User: The target is a PilZ domain-containing protein from Hyphomonas: MTTMNRRGRRTQLAETGLIRIGLFRKLQCEIRDVSPGGARIVIPEGAELPEEFRMRLPHFKTPRHCIRRWQCGSETGVEFKQD

The starting design is an 88-residue minibinder: HLSLKEKKKIIEKLQNEIDKLAKKAGLKEELMDESDEETENFFFAYNNGNIKEAVRLFKKLALRYLKIIRKVLKDKRIDEVEEMVLAL

Predicted structure:
Amino acid sequence: MTTMNRRGRRTQLAETGLIRIGLFRKLQCEIRDVSPGGARIVIPEGAELPEEFRMRLPHFKTPRHCIRRWQCGSETGVEFKQD
Amino acid sequence: HLSLKEKKKIIEKLQNEIDKLAKKAGLKEELMDESDEETENFFFAYNNGNIKEAVRLFKKLALRYLKIIRKVLKDKRIDEVEEMVLAL
């Protein structure tokens, strides 16, 4: 889902998360919802996530340790591991 | 003398080789968990099609990772991969 903006002053609706797949590769995801305990994200079609992974988010100083909890279509629900 | 397309293909091959070496050394998770501004700059350049900058950053990162891996793992392939990185 994308907000169309003809004038360029509209608020961006999606933030981008980054998941490290390898030392030089990342999976970019769209963050649809974020809370202290988790997030709802969109990954590219056909991409796969391990059950646990680290994800960098714009509002967090360090990567969050994520546990994949559910997937529905292109959306993925993750929980941030407390630590 | 390599084209940007050729350099991109070589980078992808070398990425796989270095990932394998890091895994063999038992360092892949540790290195992936670290905050690393250079790696994020590489991702940005590569994903935005700035291949010239991506190559420059890749060489720096690859050499750094190989140096760290060499401290733990003794493998002839480290030297072979390093030579290919330097030739980019």

How does it sit?

Advisor: Its three helices gather around a target loop. Binder Q15, I18, F42, F58, L61, A62 and Y65 surround target F24, while D19, L31, M32 and Y65 meet target L23. Binder D33 forms a salt bridge with target R54. All structures and outcomes here are computed, with no experiment to confirm them.

User: Take this design as the reference. Binder D19, in helix 1, touches target L23 and hydrogen-bonds to its backbone. Is D to Y at position 19 bad news for binding?

Advisor: Yes, predicted binding suffers badly. No reliable pose emerges, perhaps because a bulky ring cannot replace a short carboxylate against the loop's backbone.

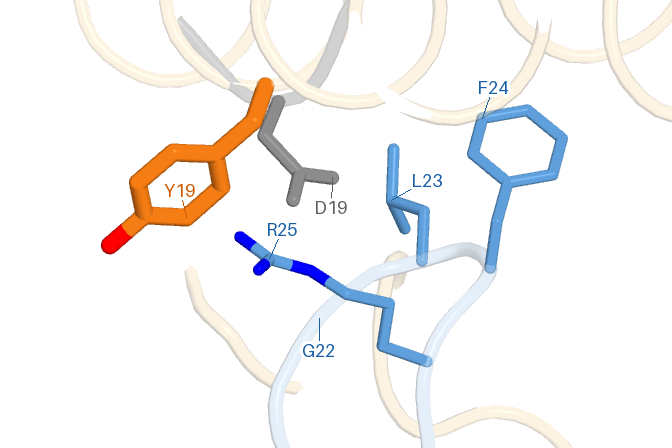
D to Y at position 19 on the earlier pose near target L23 and F24, with the old side chain gray, the new orange and target residues blue. In every panel, a dashed line is a polar contact in that particular model; the description keeps to bonds found in a majority of the models.

User: Next come I to Y at position 18, T to Y at position 39 and F to V at position 43. I18 touches target F24, T39 grazes R20 and L23, and F43 lies against R25 and K26. Do they hurt?

Advisor: No, predicted binding is essentially unchanged, so the reference stays. Y18 meets target L23 and F24, and Y39 covers R20, L23, F24 and K26. V43 makes little contact, and binder D33 loses its salt bridge. Gains and losses may cancel.

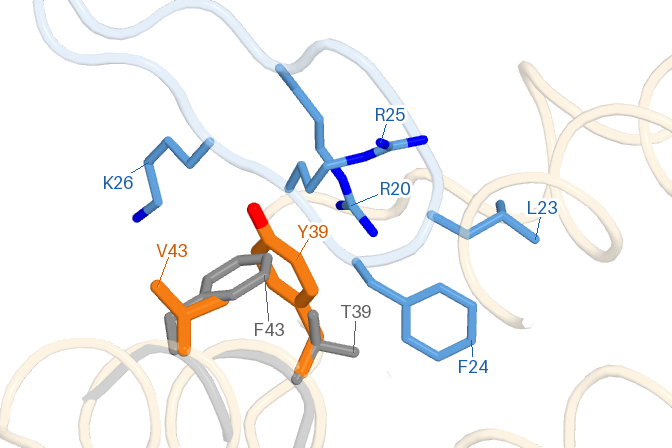
T to Y at position 39 and F to V at position 43, near target R20 and K26.

User: Helix 2's M32 rests on target R20, G22 and L23. Evaluate M to W at position 32.

Advisor: It probably underperforms the reference. Its placement is uncertain; a rigid indole may fit this spot less easily than flexible methionine.

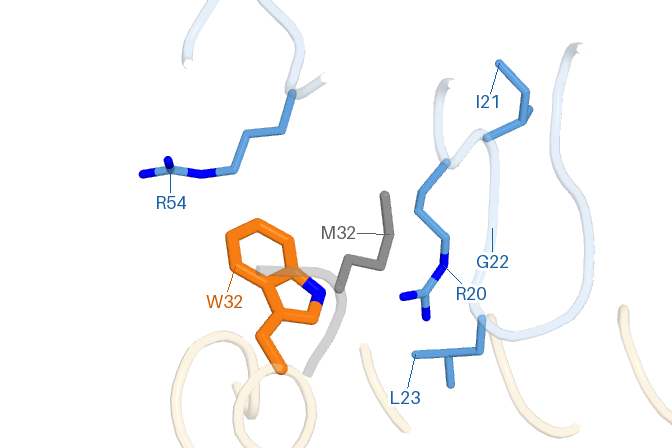
M to W at position 32 on the earlier pose, near target R20, G22 and L23.

User: Back to D19 and its bond to target L23's backbone. Does D to L at position 19 make a poorer binder?

Advisor: Yes, a far poorer one by prediction, with no dependable pose. Leucine is close to aspartate in shape but cannot accept a hydrogen bond, suggesting that polarity matters here.

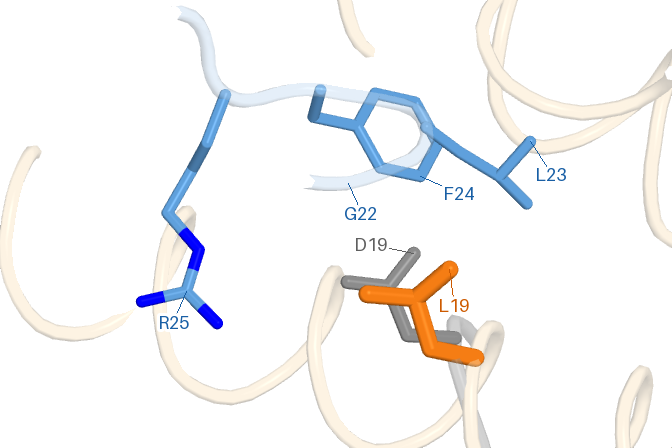
D to L at position 19 on the earlier pose, near target L23.

User: F42, in helix 2, contacts target F24. With F to Y at position 42, does the variant bind less well?

Advisor: No, it is predicted to bind about as well, and is not kept. The ring still meets target F24, apparently tolerating the hydroxyl, and binder E40 gains a salt bridge with target K26.

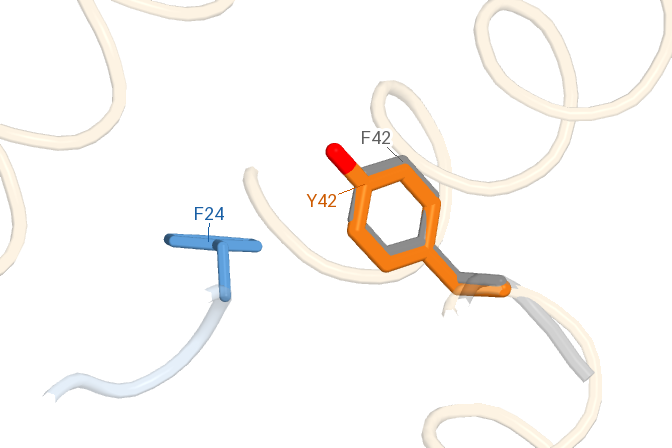
F to Y at position 42, beside target F24.

User: Helix 1's Q15 also leans on target F24. If the reference acquires Q to S at position 15, which way does binding move?

Advisor: Upward, most likely, and this becomes the reference. S15 still touches target F24, though binder A62 no longer does. Binder D19 reaches target G22, and E40 pairs with target K26. The smaller side chain may let the loop settle better.

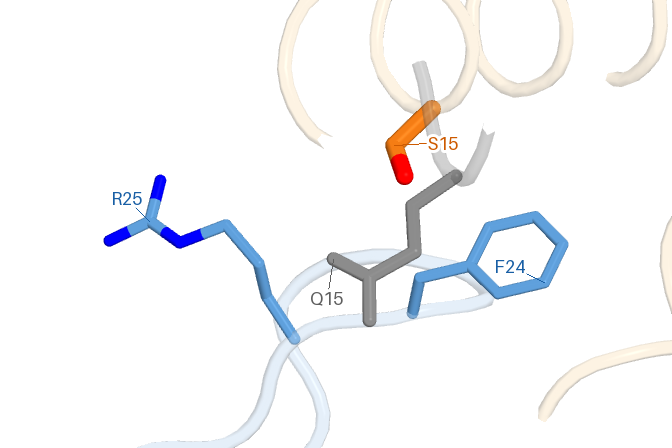
Q to S at position 15, near target F24 and R25.

User: A22 skims target L23, while helix 3's F58 and L61 press on F24. Do A to I at position 22, F to E at position 58 and L to D at position 61 spell trouble?

Advisor: Yes, predicted binding falls steeply, without a credible pose. Carboxylates in a greasy pocket are a plausible cause, though no mutation can be singled out.

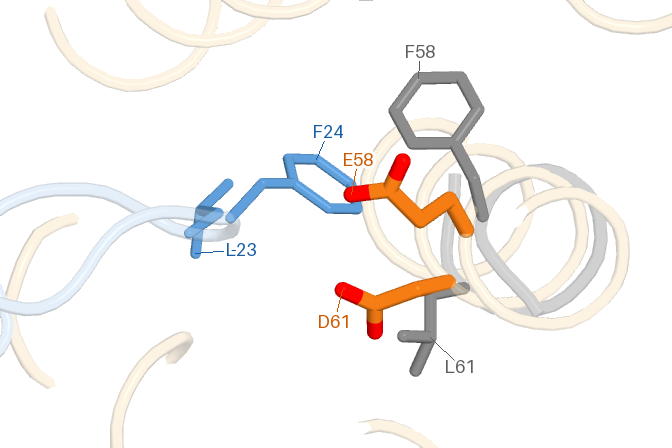
F to E at position 58 and L to D at position 61 on the earlier pose, near target L23 and F24.

User: F43 now spans target R20, F24, R25 and K26. Does F to W at position 43 hurt?

Advisor: Yes, it hurts modelled binding. W43 retains only target K26, so the larger ring seems to fit poorly. New salt bridges from binder D36 and E40 to target R20 and R56 do not compensate.

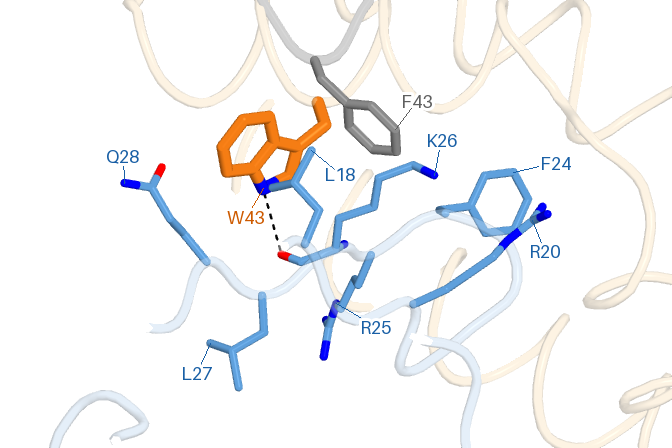
F to W at position 43, near target R20, F24, R25 and K26.

User: S35, in helix 2, has no consistent target contact. How does S to R at position 35 compare?

Advisor: It probably matches the reference, which stays. R35 lies against target R56, where repulsion between positive charges may offset the added contact.

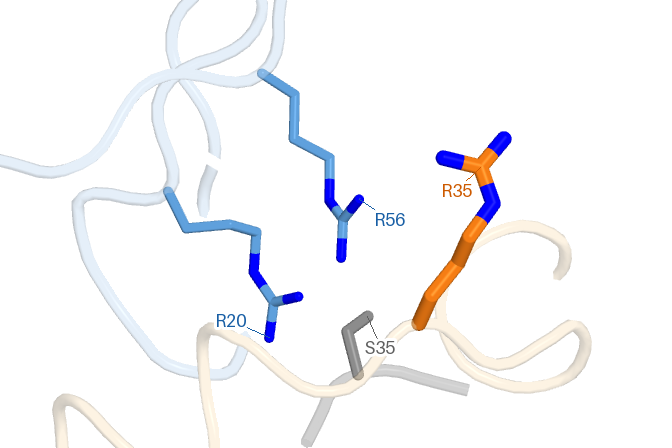
S to R at position 35, near target R20 and R56.

User: In this reference, M32 touches target R20, G22 and L23 and makes a backbone hydrogen bond with R20. Is the variant with M to W at position 32 a poorer binder?

Advisor: Yes, it is predicted to be poorer. W32 adds contact with target I21 but loses the hydrogen bond, again suggesting an awkward fit.

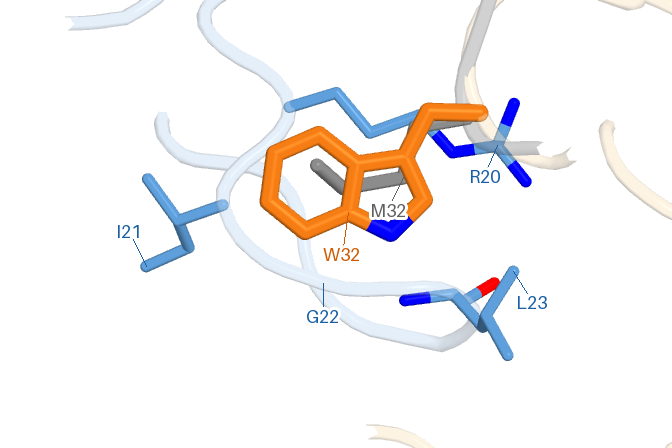
M to W at position 32, near target R20, I21, G22 and L23.

User: D19 touches target G22 and bonds to L23's backbone. With D to A at position 19, does the design bind less well?

Advisor: Yes, less well in the prediction. A19 only brushes target L23. Since alanine adds no bulk, the missing hydrogen bond is a likely cost shared with tyrosine and leucine.

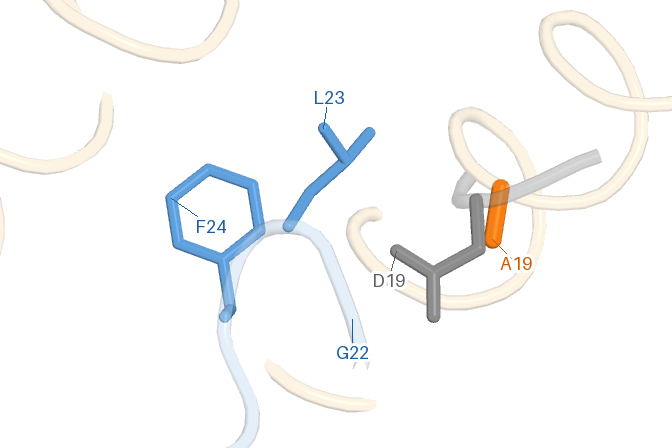
D to A at position 19, near target G22 and L23.

User: F58 sits against target F24. Suppose we make F to H at position 58: where does binding go?

Advisor: Probably nowhere, and the reference stands. H58 keeps the contact, so a smaller, more polar ring seems sufficient.

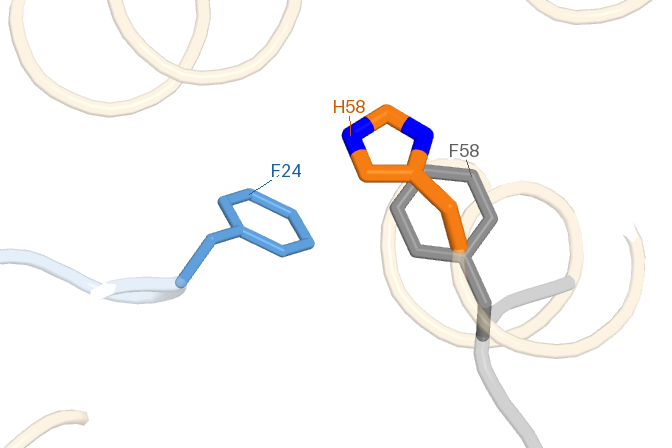
F to H at position 58, beside target F24.

User: E29 grazes target R54, L31 contacts L23, and L61 contacts F24. Are E to I at position 29, L to Y at position 31 and L to F at position 61 bad news?

Advisor: Yes, expected binding drops sharply, and no trustworthy pose appears. The larger rings might crowd the target loop, but the mutations' effects cannot be separated.

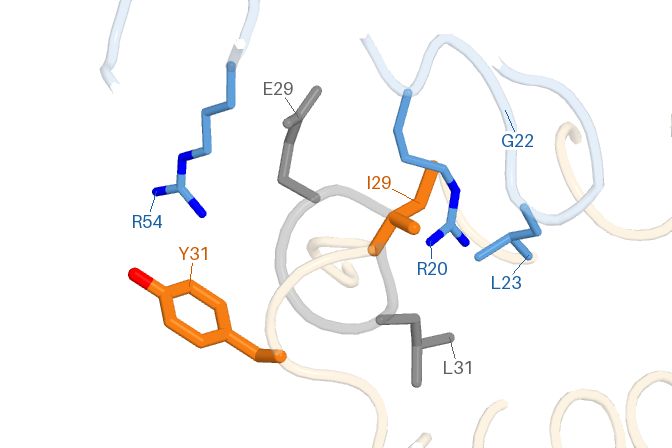
E to I at position 29 and L to Y at position 31 on the earlier pose, near target L23 and R54.

User: F42 still meets target F24. Does F to Y at position 42 hurt the current reference?

Advisor: No, computed binding again holds level, and F42 stays. Y42 keeps the contact, and binder E34 gains a backbone hydrogen bond with target R20. Either ring appears to serve.

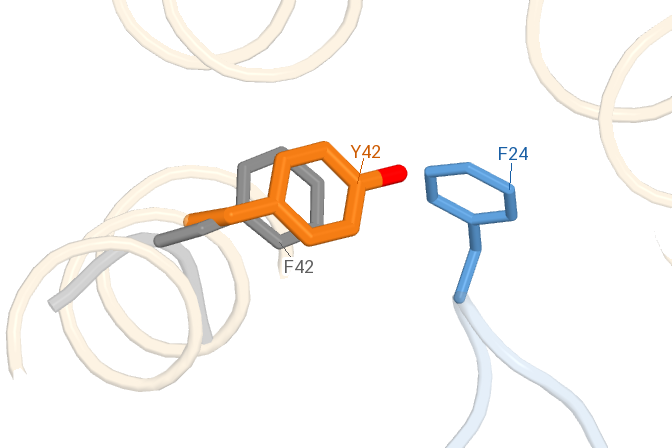
F to Y at position 42, next to target F24.

User: Helix 2's E40 forms a salt bridge with target K26. Evaluate E to T at position 40.

Advisor: It probably outperforms the reference, and replaces it. T40 hydrogen-bonds to target K26 and touches L18. Binder D36 gains a backbone hydrogen bond with target K26, although F43 leaves target R20 and F24. Short, partly hydrophobic threonine may suit these strands better than long glutamate.

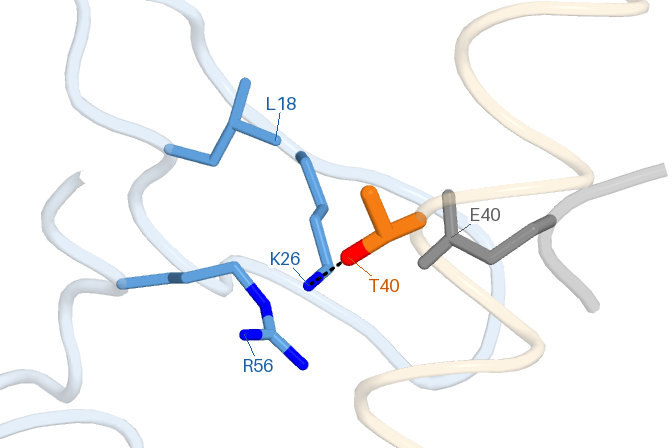
E to T at position 40, near target L18, K26 and R56.

User: D33 pairs with target R54. T39 now hydrogen-bonds to target R20 and L23's backbone, and F43 covers L18 and K26. Do D to W at position 33, T to W at position 39 and F to Y at position 43 give a poorer binder?

Advisor: Yes, a much poorer one is predicted. W33 touches target F53, R54 and H65 but forfeits the salt bridge. W39 rests on target R20, F24 and K26 without threonine's hydrogen bonds, while Y43 keeps its predecessor's contacts. The lost polar bonds may be responsible.

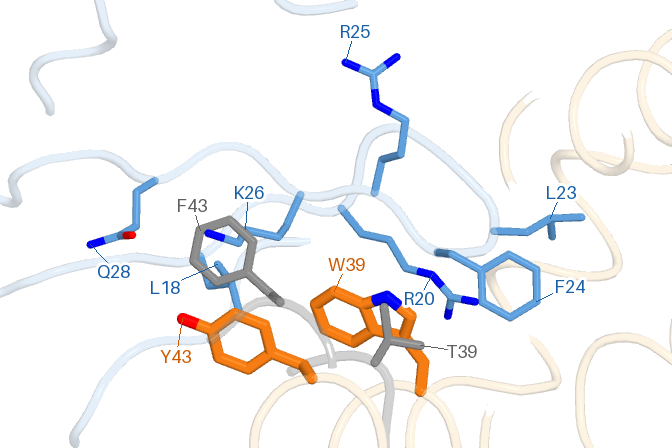
T to W at position 39 and F to Y at position 43, near target L18, R20 and K26.

User: N16 hardly reaches target R25, S35 now hydrogen-bonds to R20, and F43 covers L18 and K26. With N to D at position 16, S to T at position 35 and F to Y at position 43, is binding weaker?

Advisor: No, it is predicted to be stronger, making this the reference. D16 forms a salt bridge with target R25, T35 keeps the R20 bond, and Y43 adds a hydrogen bond to Q28. The new polar bonds plausibly help, though no mutation is isolated.

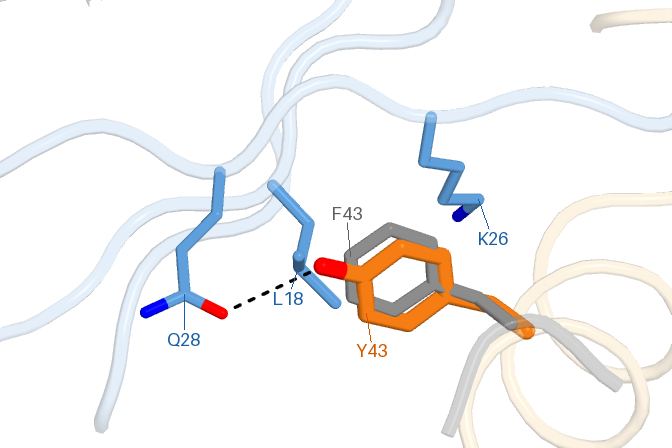
F to Y at position 43, near target L18, K26 and Q28.

User: L61 lines the pocket around target F24. Which way would R in its place, L to R at position 61, move binding?

Advisor: Steeply downward, most likely. R61 touches target F24 and bonds to its backbone, but brings positive charge near K26. The pose shifts, and binder D19 and K28 lose their packing against target L23. The pocket probably favors an uncharged lining.

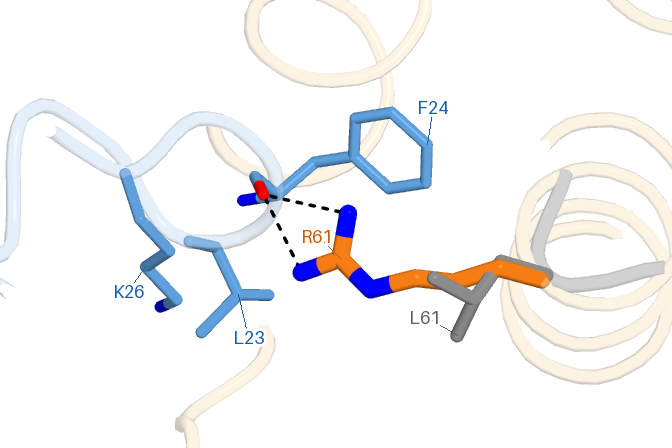
L to R at position 61 on the new pose, near target F24 and K26.

User: Helix 1's A22 now nestles against target L23. Is A to G at position 22 bad news?

Advisor: Yes, predicted binding suffers greatly. G22 of the binder scarcely reaches target L23, the pose moves, and binder D19 and K28 again lose that packing. Removing the methyl group may both leave a gap and loosen the helix.

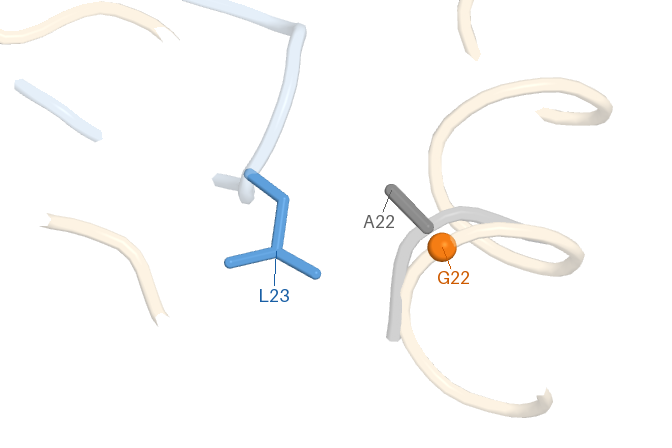
A to G at position 22 on the new pose, beside target L23.

User: Which design is best overall?

Advisor: The reference carrying S15, D16, T35, T40 and Y43. It has a confidently modelled interface and is predicted to bind far better than the start.

Its sequence is: HLSLKEKKKIIEKLSDEIDKLAKKAGLKEELMDETDEETTNFYFAYNNGNIKEAVRLFKKLALRYLKIIRKVLKDKRIDEVEEMVLAL

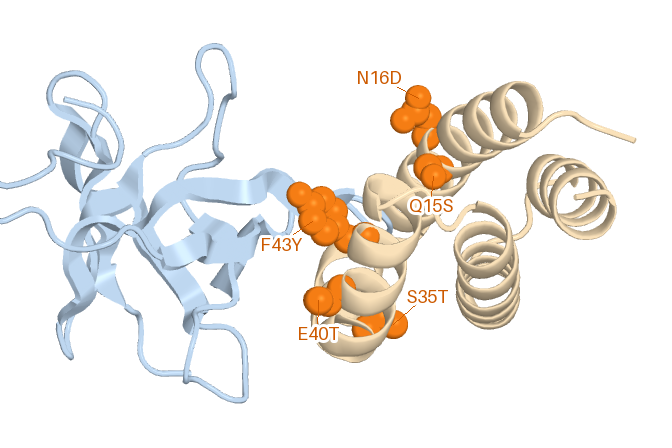
The final complex, with the target pale blue, the binder pale orange and changed side chains as orange spheres.

User: What does this target want from a binder?

Advisor: The predictions favor a snug, largely hydrophobic cradle for its loop. Binder I18, F42, F58, L61, A62 and Y65 enclose target F24, with small S15 alongside; tyrosine is tolerated at 42 and histidine at 58. Binder A22, L31 and M32 hold target L23, while D19 bonds to its backbone.

Around that core, they favor acidic and hydroxyl-bearing side chains facing the basic strands. Binder D16 pairs with target R25, D33 with R54, and D36 with K26 and R56. Binder T35 and T39 bond to target R20, T40 to K26 and R56, and Y43 to Q28.

They argue against replacing D19 with a residue lacking its carboxylate, and against glycine at 22, tryptophan at 32 or 43, and charge at 61.